The binder covers a mostly helical surface on a MerR family transcriptional regulator from Alphaproteobacteria, where hydrophobic side chains sit among histidines and acidic residues. The binder is a nanobody, numbered sequentially along its chain. Every structure and binding effect here is a model prediction, and experiments might disagree.

Target: MSRVYSVEELVAAIPGLTLTRLRRLEASEVVRPMITDDAAPAYRAVDRARLQLACHLSEVFDLDEDALGLVMDLVDRMHGLHAELDALLRAVAEQPEPVRRELGRAFIRYRRARGRAPE

Starting nanobody: QVQLQESGGGLVQAGGSLRLSCVASGRSIEDDLVVWFRQAPGKERKFVAAILAVLIRYAESVKGRFTISRDNAKNTVHLQMNSLKPEDTAVYYCHSIDTFTAEQYWGKGTQVTVSS

Predicted structure:
């Protein structure tokens, strides 16, 4: 089993992390603790990593708590889009070469039609 | 293996300019939080500048003189340093943080020396 962390361990280990910040990040679903048999929250290594990233961003860019939550949400959405694109590319790679070629040509056509426009 | 390599340091007279580069290999740093730090002899490492996408921040002591920028085609972040002062003398480090995994990477540093 991966190591888990208590609230106290996280606050001690992560510069800039406070209980207040942790609760706000939980409310924004940036991190979701596990609930153990003794009803205490526990955090996985990935939760610690996410909290450390959030604190780095706050320090480097001087973000208030609302902006920090927004930035973390946008980072998550970006990673979600990358994951969906990766899955699509894997599915395309499994297709026969004529299908891949046709899809590639269509993709280029759609990109040119959208151009450099935002969104 | 992921590696960061700083270059562009050297000796320059006060008022001069240098352009530092941080080139990444092994992974893309396009979506990373990239931070320049510097450390003068006998002093603590200090923040200089950071870039994440369109967000850019400078330490007050370098605002207006330094410009951070990114060249994603070359997987590189630059620090253009103008109007250099002896106080800018330090080893400059590139620090990159993967925004997906929070994994951190450091370069070995490049020496900048500004003579009066």
């Amino acid at each position: 089993m991966s190591r888990v962390y208590s609230v106290e361990e996280l606050v001690a280990a992560i510069p800039g992390l406070t209980l207040t910040r942790l609760r706000r990040l939980e409310a924004s679903e940036v991190v979701r603790p596990m609930i153990t048999d003794d009803a205490a929250p526990a955090y996985r290594a990935v939760d610690r990593a996410r909290l450390q990233l959030a604190c780095h961003l706050s320090e480097v860019f001087d973000l208030d708590e609302d902006a920090l939550g927004l930035v973390m949400d946008l980072v998550d959405r970006m990673h979600g889009l990358h994951a969906e694109l990766d899955a699509l590319l894997r599915a395309v790679a499994e297709q026969p070469e004529p299908v891949r070629r046709e899809l590639g040509r269509a993709f280029i056509r759609y990109r040119r039609a959208r151009g450099r426009a935002p969104e | 293996q992921v590696q960061l390599q700083e270059s562009g340091g050297g000796l320059v007279q006060a008022g001069g300019s240098l352009r530092l580069s941080c080139v990444a290999s092994g992974r893309s740093i396009e979506d990373d939080l990239v931070v320049w730090f510097r450390q003068a002899p006998g002093k603590e490492r200090k923040f200089v500048a950071a870039i994440l996408a369109v967000l850019i921040r400078y330490a007050e002591s370098v605002k207006g003189r330094f410009t951070i920028s990114r060249d994603n085609a070359k997987n590189t972040v630059h620090l253009q340093m103008n109007s250099l002062k002896p106080e800018d003398t330090a080893v400059y480090y590139c620090h990159s943080i993967d925004t997906f995994t929070a994994e951190q990477y450091w370069g070995k540093g490049t020496q900048v020396t500004v003579s009066s």

All changes are in the nanobody, and each mutant is built on and compared with the working design, the best one so far.

## L33->F/I97->D

L33 in CDR1 touches target L57, V60 and F61, and I97 in CDR3 touches target H56. Together, the changes preserve predicted binding and are not adopted. D97 hydrogen-bonds to H56 while binder Q104 stops doing so, possibly an even trade.

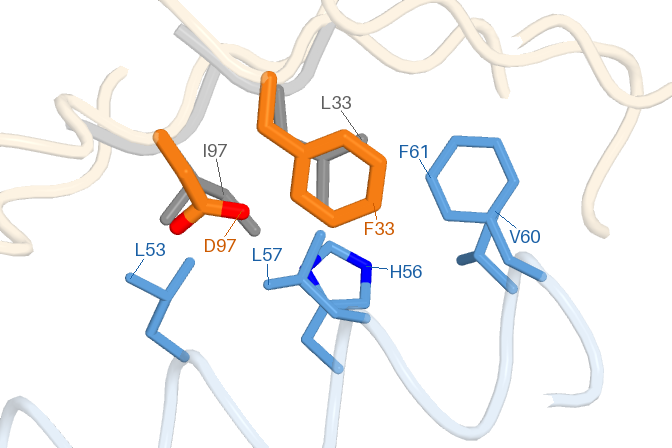
L33->F/I97->D near target H56, L57, V60 and F61, with old side chains gray, new ones orange and target residues blue. These views use one predicted model apiece and draw its polar contacts as dashes; the text follows the consensus of the predictions, so the two can differ.

## T99->I/F100->L

In CDR3, T99 touches target L53 and hydrogen-bonds to target H79, which F100 engages through both packing and a backbone hydrogen bond. Predicted binding is sharply diminished, and no reliable pose emerges. Losing the threonine hydroxyl is one suspect.

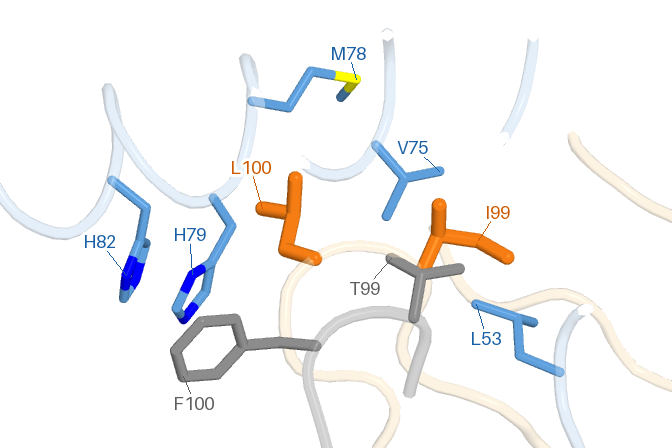
T99->I/F100->L near target L53 and H79.

## L55->W

L55 in CDR2 rests against target F61. Tryptophan seems to hurt predicted binding. The model cannot place this mutant with confidence, so excess bulk is only a guess.

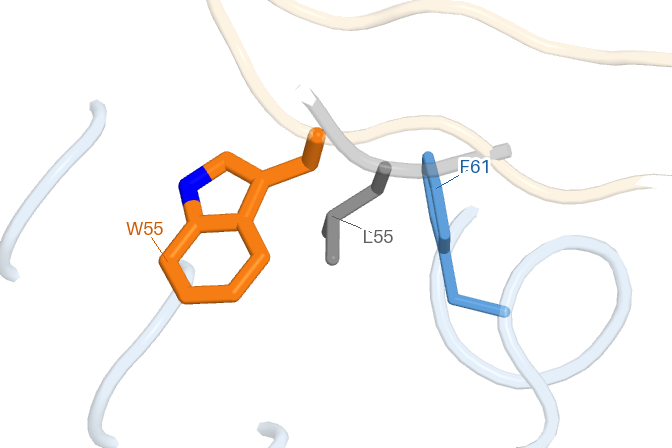
L55->W beside target F61.

## T99->S/F100->R

Both original residues engage target H79. With these changes, the binder is expected to bind more tightly, making this the working design. S99 keeps the hydrogen bond, R100 lies against H79, and binder L52 and A102 gain target L57 and Q52, respectively. Neither change can be credited alone.

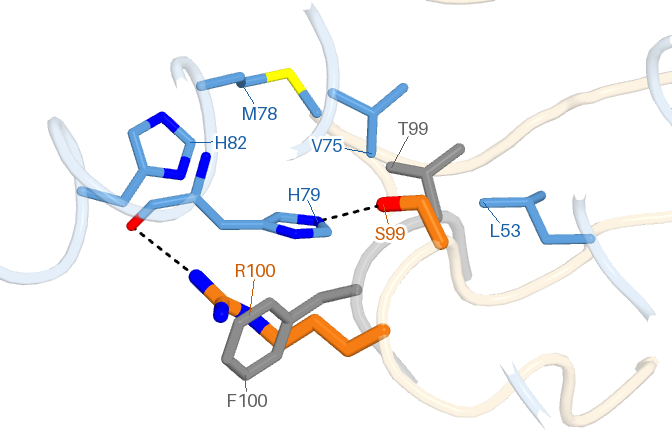
T99->S/F100->R near target L53 and H79.

## A53->Y

A53 in CDR2 has no consistent contact with the target. Tyrosine renders the binder more potent in the prediction and is carried forward. Its ring meets target V75 and M78, probably covering hydrophobic surface that alanine cannot reach.

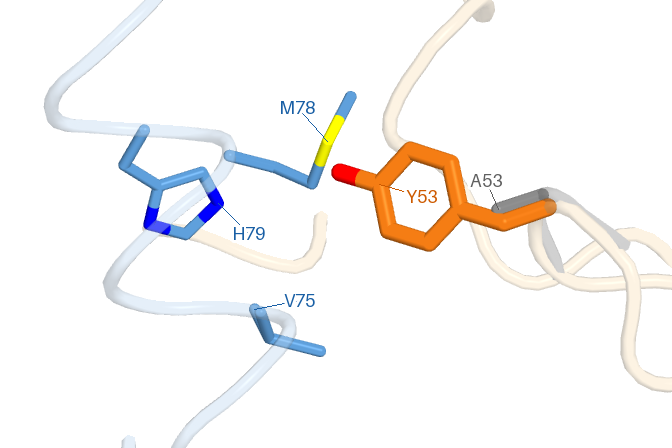
A53->Y near target V75, M78 and H79.

## L52->I/S99->F

L52 in CDR2 contacts target L57 and F61, while S99 touches target L53 and bonds to H79. The pair greatly loosens predicted binding, leaving no dependable pose. Phenylalanine cannot make serine's hydrogen bond, though the branching of I52 may also matter.

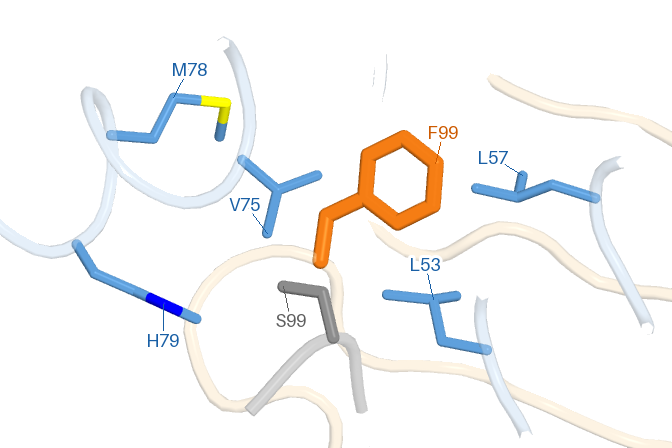
S99->F near target L53, V75 and H79.

## E30->S/I97->Q

E30 in CDR1 contacts and hydrogen-bonds to target H82, and I97 leans on target H56. Predicted binding is much diminished. S30 only grazes H82, while Q97 hydrogen-bonds to H56. Losing glutamate's hold is a plausible cost, but the changes are not tested separately.

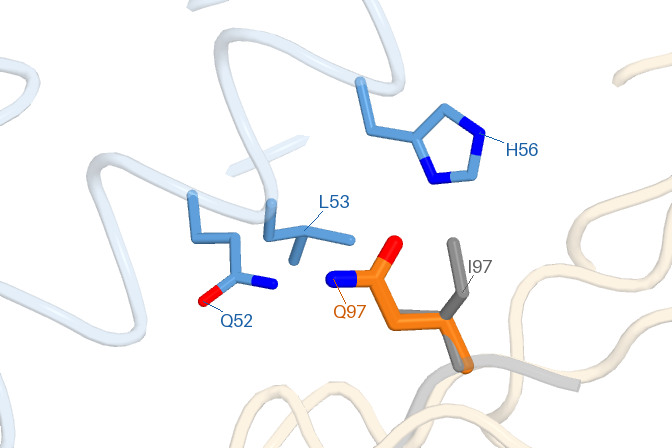
I97->Q near target Q52, L53 and H56.

## Y53->A/R100->L

Y53 covers target V75 and M78, and R100 lies on target H79. This combination seems to hurt predicted binding badly. L100 still touches H79, but A53 loses its hold on the target, so giving up the earlier tyrosine gain likely contributes.

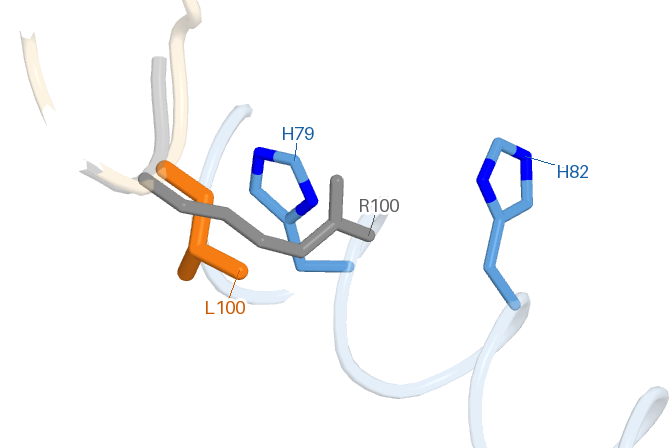
R100->L near target H79 and H82.

## Y53->R

Here only the ring on target V75 and M78 is replaced. With arginine, the binder is expected to bind far less tightly. R53 keeps M78 but misses V75, and a charged, flexible chain probably suits this greasy patch poorly.

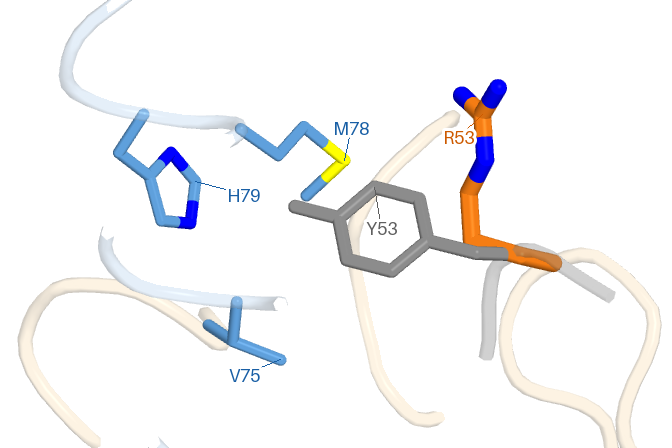
Y53->R near target V75 and M78.

## Y53->F/S99->R

Y53 sits on target V75 and M78, and S99 bonds to target H79. The changes render the binder much less potent in the model. F53 keeps tyrosine's contacts. R99 forms a salt bridge with target D76, but loses the H79 hydrogen bond and approaches the like charge of target R50, which may outweigh that gain.

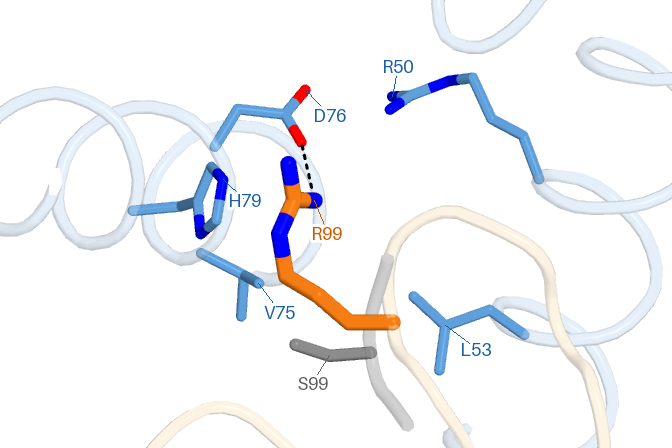
S99->R near target R50, D76 and H79.

## L55->G

In the working design, L55 touches target F61 and V71. Glycine loosens predicted binding severely, and the pose becomes uncertain. Since tryptophan also does worse, this spot appears to need a medium-sized hydrophobic side chain.

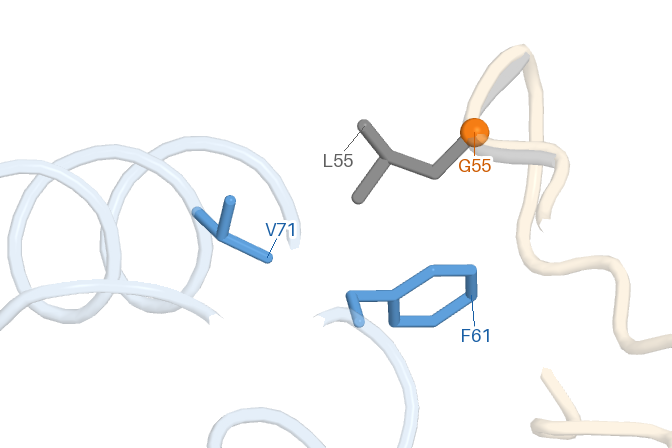
L55->G, laid onto the earlier design's pose, near target F61 and V71.

## Y53->P/R57->F

Y53 covers target V75 and M78. R57 in CDR2 lies on target V60 and F61 and hydrogen-bonds to the backbone of E59 and V60. Predicted binding falls steeply, with no trustworthy pose. Proline may distort the loop, and phenylalanine cannot donate arginine's hydrogen bonds.

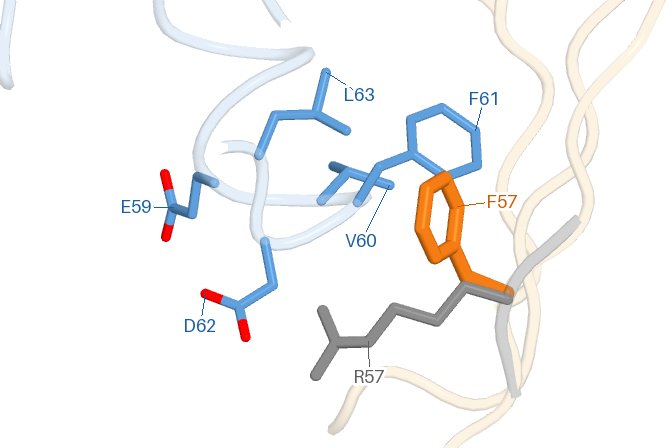
R57->F, laid onto the earlier design's pose, near target E59, V60 and F61.

## D31->S

D31 in CDR1 now hydrogen-bonds to target H82. Serine seems to hurt predicted binding. S31 keeps that bond, so the contacts don't explain the drop, though a carboxylate may be the better partner for histidine.

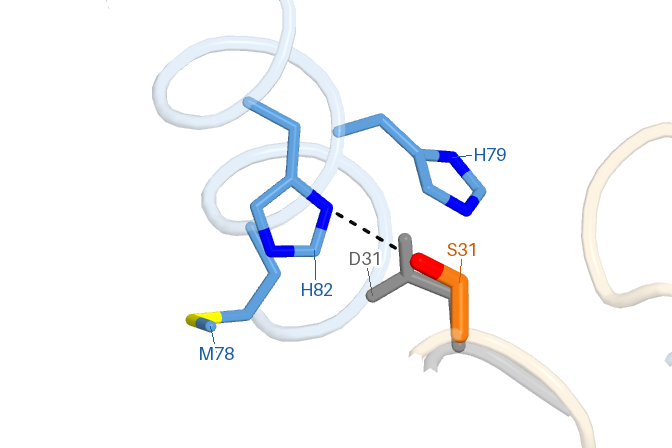
D31->S near target M78, H79 and H82.

## Y53->L/A102->M

Y53 contacts target V75 and M78, and A102 in CDR3 contacts target A49 and Q52. With both replaced, the binder is expected to bind less tightly. Leucine keeps tyrosine's partners and M102 additionally reaches target L53 and H56, so the contacts offer no clear reason. Touching more of the target need not mean fitting it better.

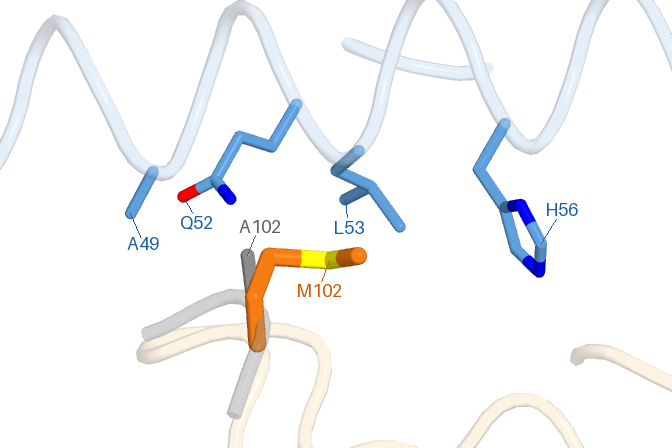
A102->M near target A49, Q52, L53 and H56.

## D31->H/Y53->M

D31 bonds to target H82, while Y53 spans target V75 and M78. The pair renders the binder less potent in the prediction. H31 touches M78 and H82 without the hydrogen bond, and M53 reaches only M78. Either loss could be responsible.

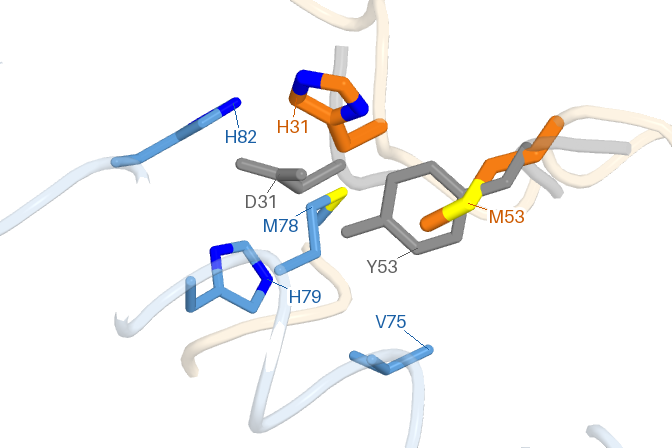
D31->H/Y53->M near target V75, M78 and H82.

## L33->A/S99->T

L33 contacts target L57, V60 and F61, and S99 touches target L53 and bonds to H79. These changes tighten predicted binding, and both enter the working design. A33 only brushes L57 and F61, while T99 keeps serine's contacts and adds target V75. Binder R57 gains target D62, and I97 gains target L53. Threonine's methyl may fill space, or alanine may let the loops settle closer.

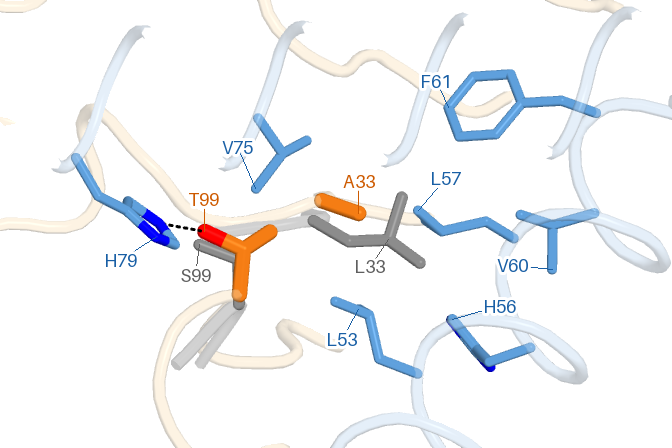
L33->A/S99->T near target L53, L57, F61, V75 and H79.

## V35->M/T99->V

V35 in CDR1 touches target V60, while T99 contacts target L53 and V75 and bonds to H79. Predicted binding is greatly diminished. M35 still meets V60, but V99 retains only V75. Valine has threonine's shape without its hydroxyl, which points to the lost bond, although methionine could contribute.

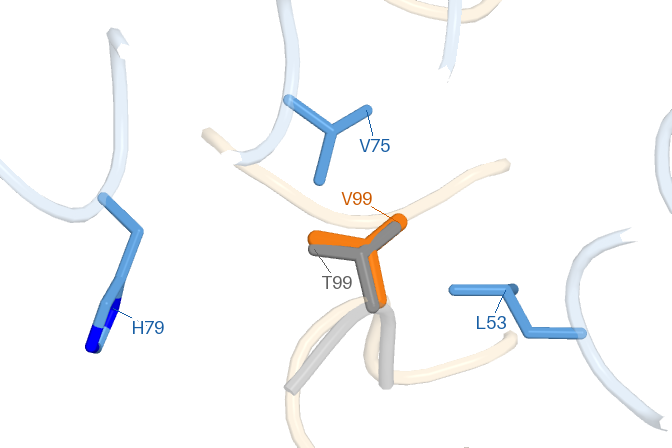
T99->V near target L53, V75 and H79.

## T99->I

This time the threonine that bonds to target H79 changes alone. Isoleucine seems to hurt predicted binding badly. I99 contacts target L53, V75 and M78, but the H79 bond disappears, as does the one from binder D31 to target H82. Extra hydrophobic contact apparently cannot replace the hydroxyl, consistent with the other changes at this position.

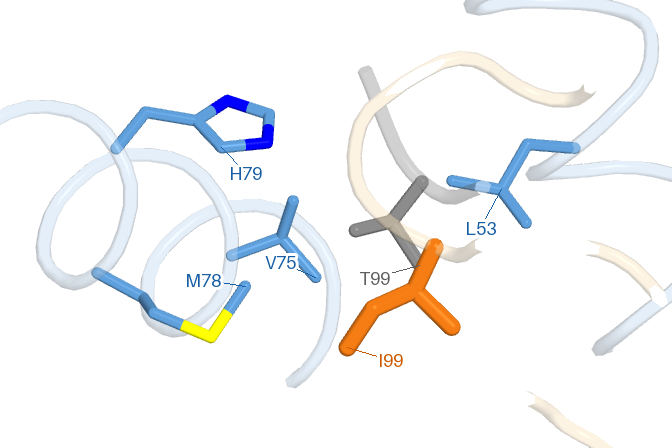
T99->I near target L53, V75, M78 and H79.

## R57->N

R57 hydrogen-bonds to the target backbone at E59 and V60 and lies against V60, F61 and D62. With asparagine, the binder is expected to bind about as tightly, so arginine stays. N57 keeps the V60 backbone bond and the F61 contact, which may be the parts that count.

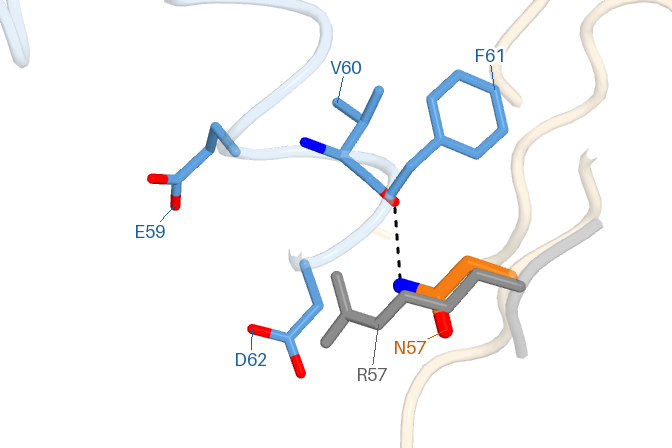
R57->N near target E59, V60, F61 and D62.

## The final design

The best design overall comes from the L33->A/S99->T mutant. It differs from the start by L33->A/A53->Y/F100->R, with position 99 back at threonine. It has a confidently modelled interface and is predicted to bind far better than the start.

Final nanobody: QVQLQESGGGLVQAGGSLRLSCVASGRSIEDDAVVWFRQAPGKERKFVAAILYVLIRYAESVKGRFTISRDNAKNTVHLQMNSLKPEDTAVYYCHSIDTRTAEQYWGKGTQVTVSS

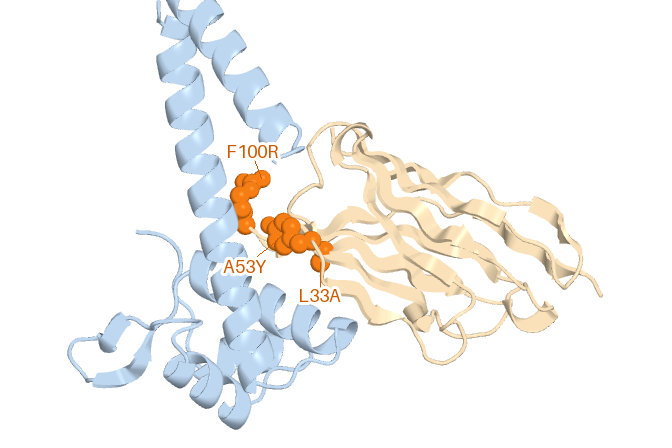
The final complex, with the target pale blue, the binder pale orange and side chains that differ from the start as orange spheres.

## What this target wants

The predictions favor a small hydroxyl side chain, threonine or serine, at binder position 99 to hydrogen-bond with target H79. Every mutant with a hydrophobic residue or arginine there does far worse. They also favor tyrosine at binder position 53, over the target's V75 and M78 patch, and aspartate at 31, facing target H82.

Around target L57, V60 and F61, the favored surface is hydrophobic and moderate in size, supplied by binder V35, F47, A50, L52 and L55. Binder position 57 can be arginine or asparagine, both of which bond to the target backbone. In CDR3, I97 covers target L53 and H56, R100 rests on H79 and A102 meets A49. The support for R100 and A33 comes only from paired changes.

The models argue against glycine or tryptophan at binder position 55, arginine at 53, and giving up the hydrogen bond at 99 for more packing.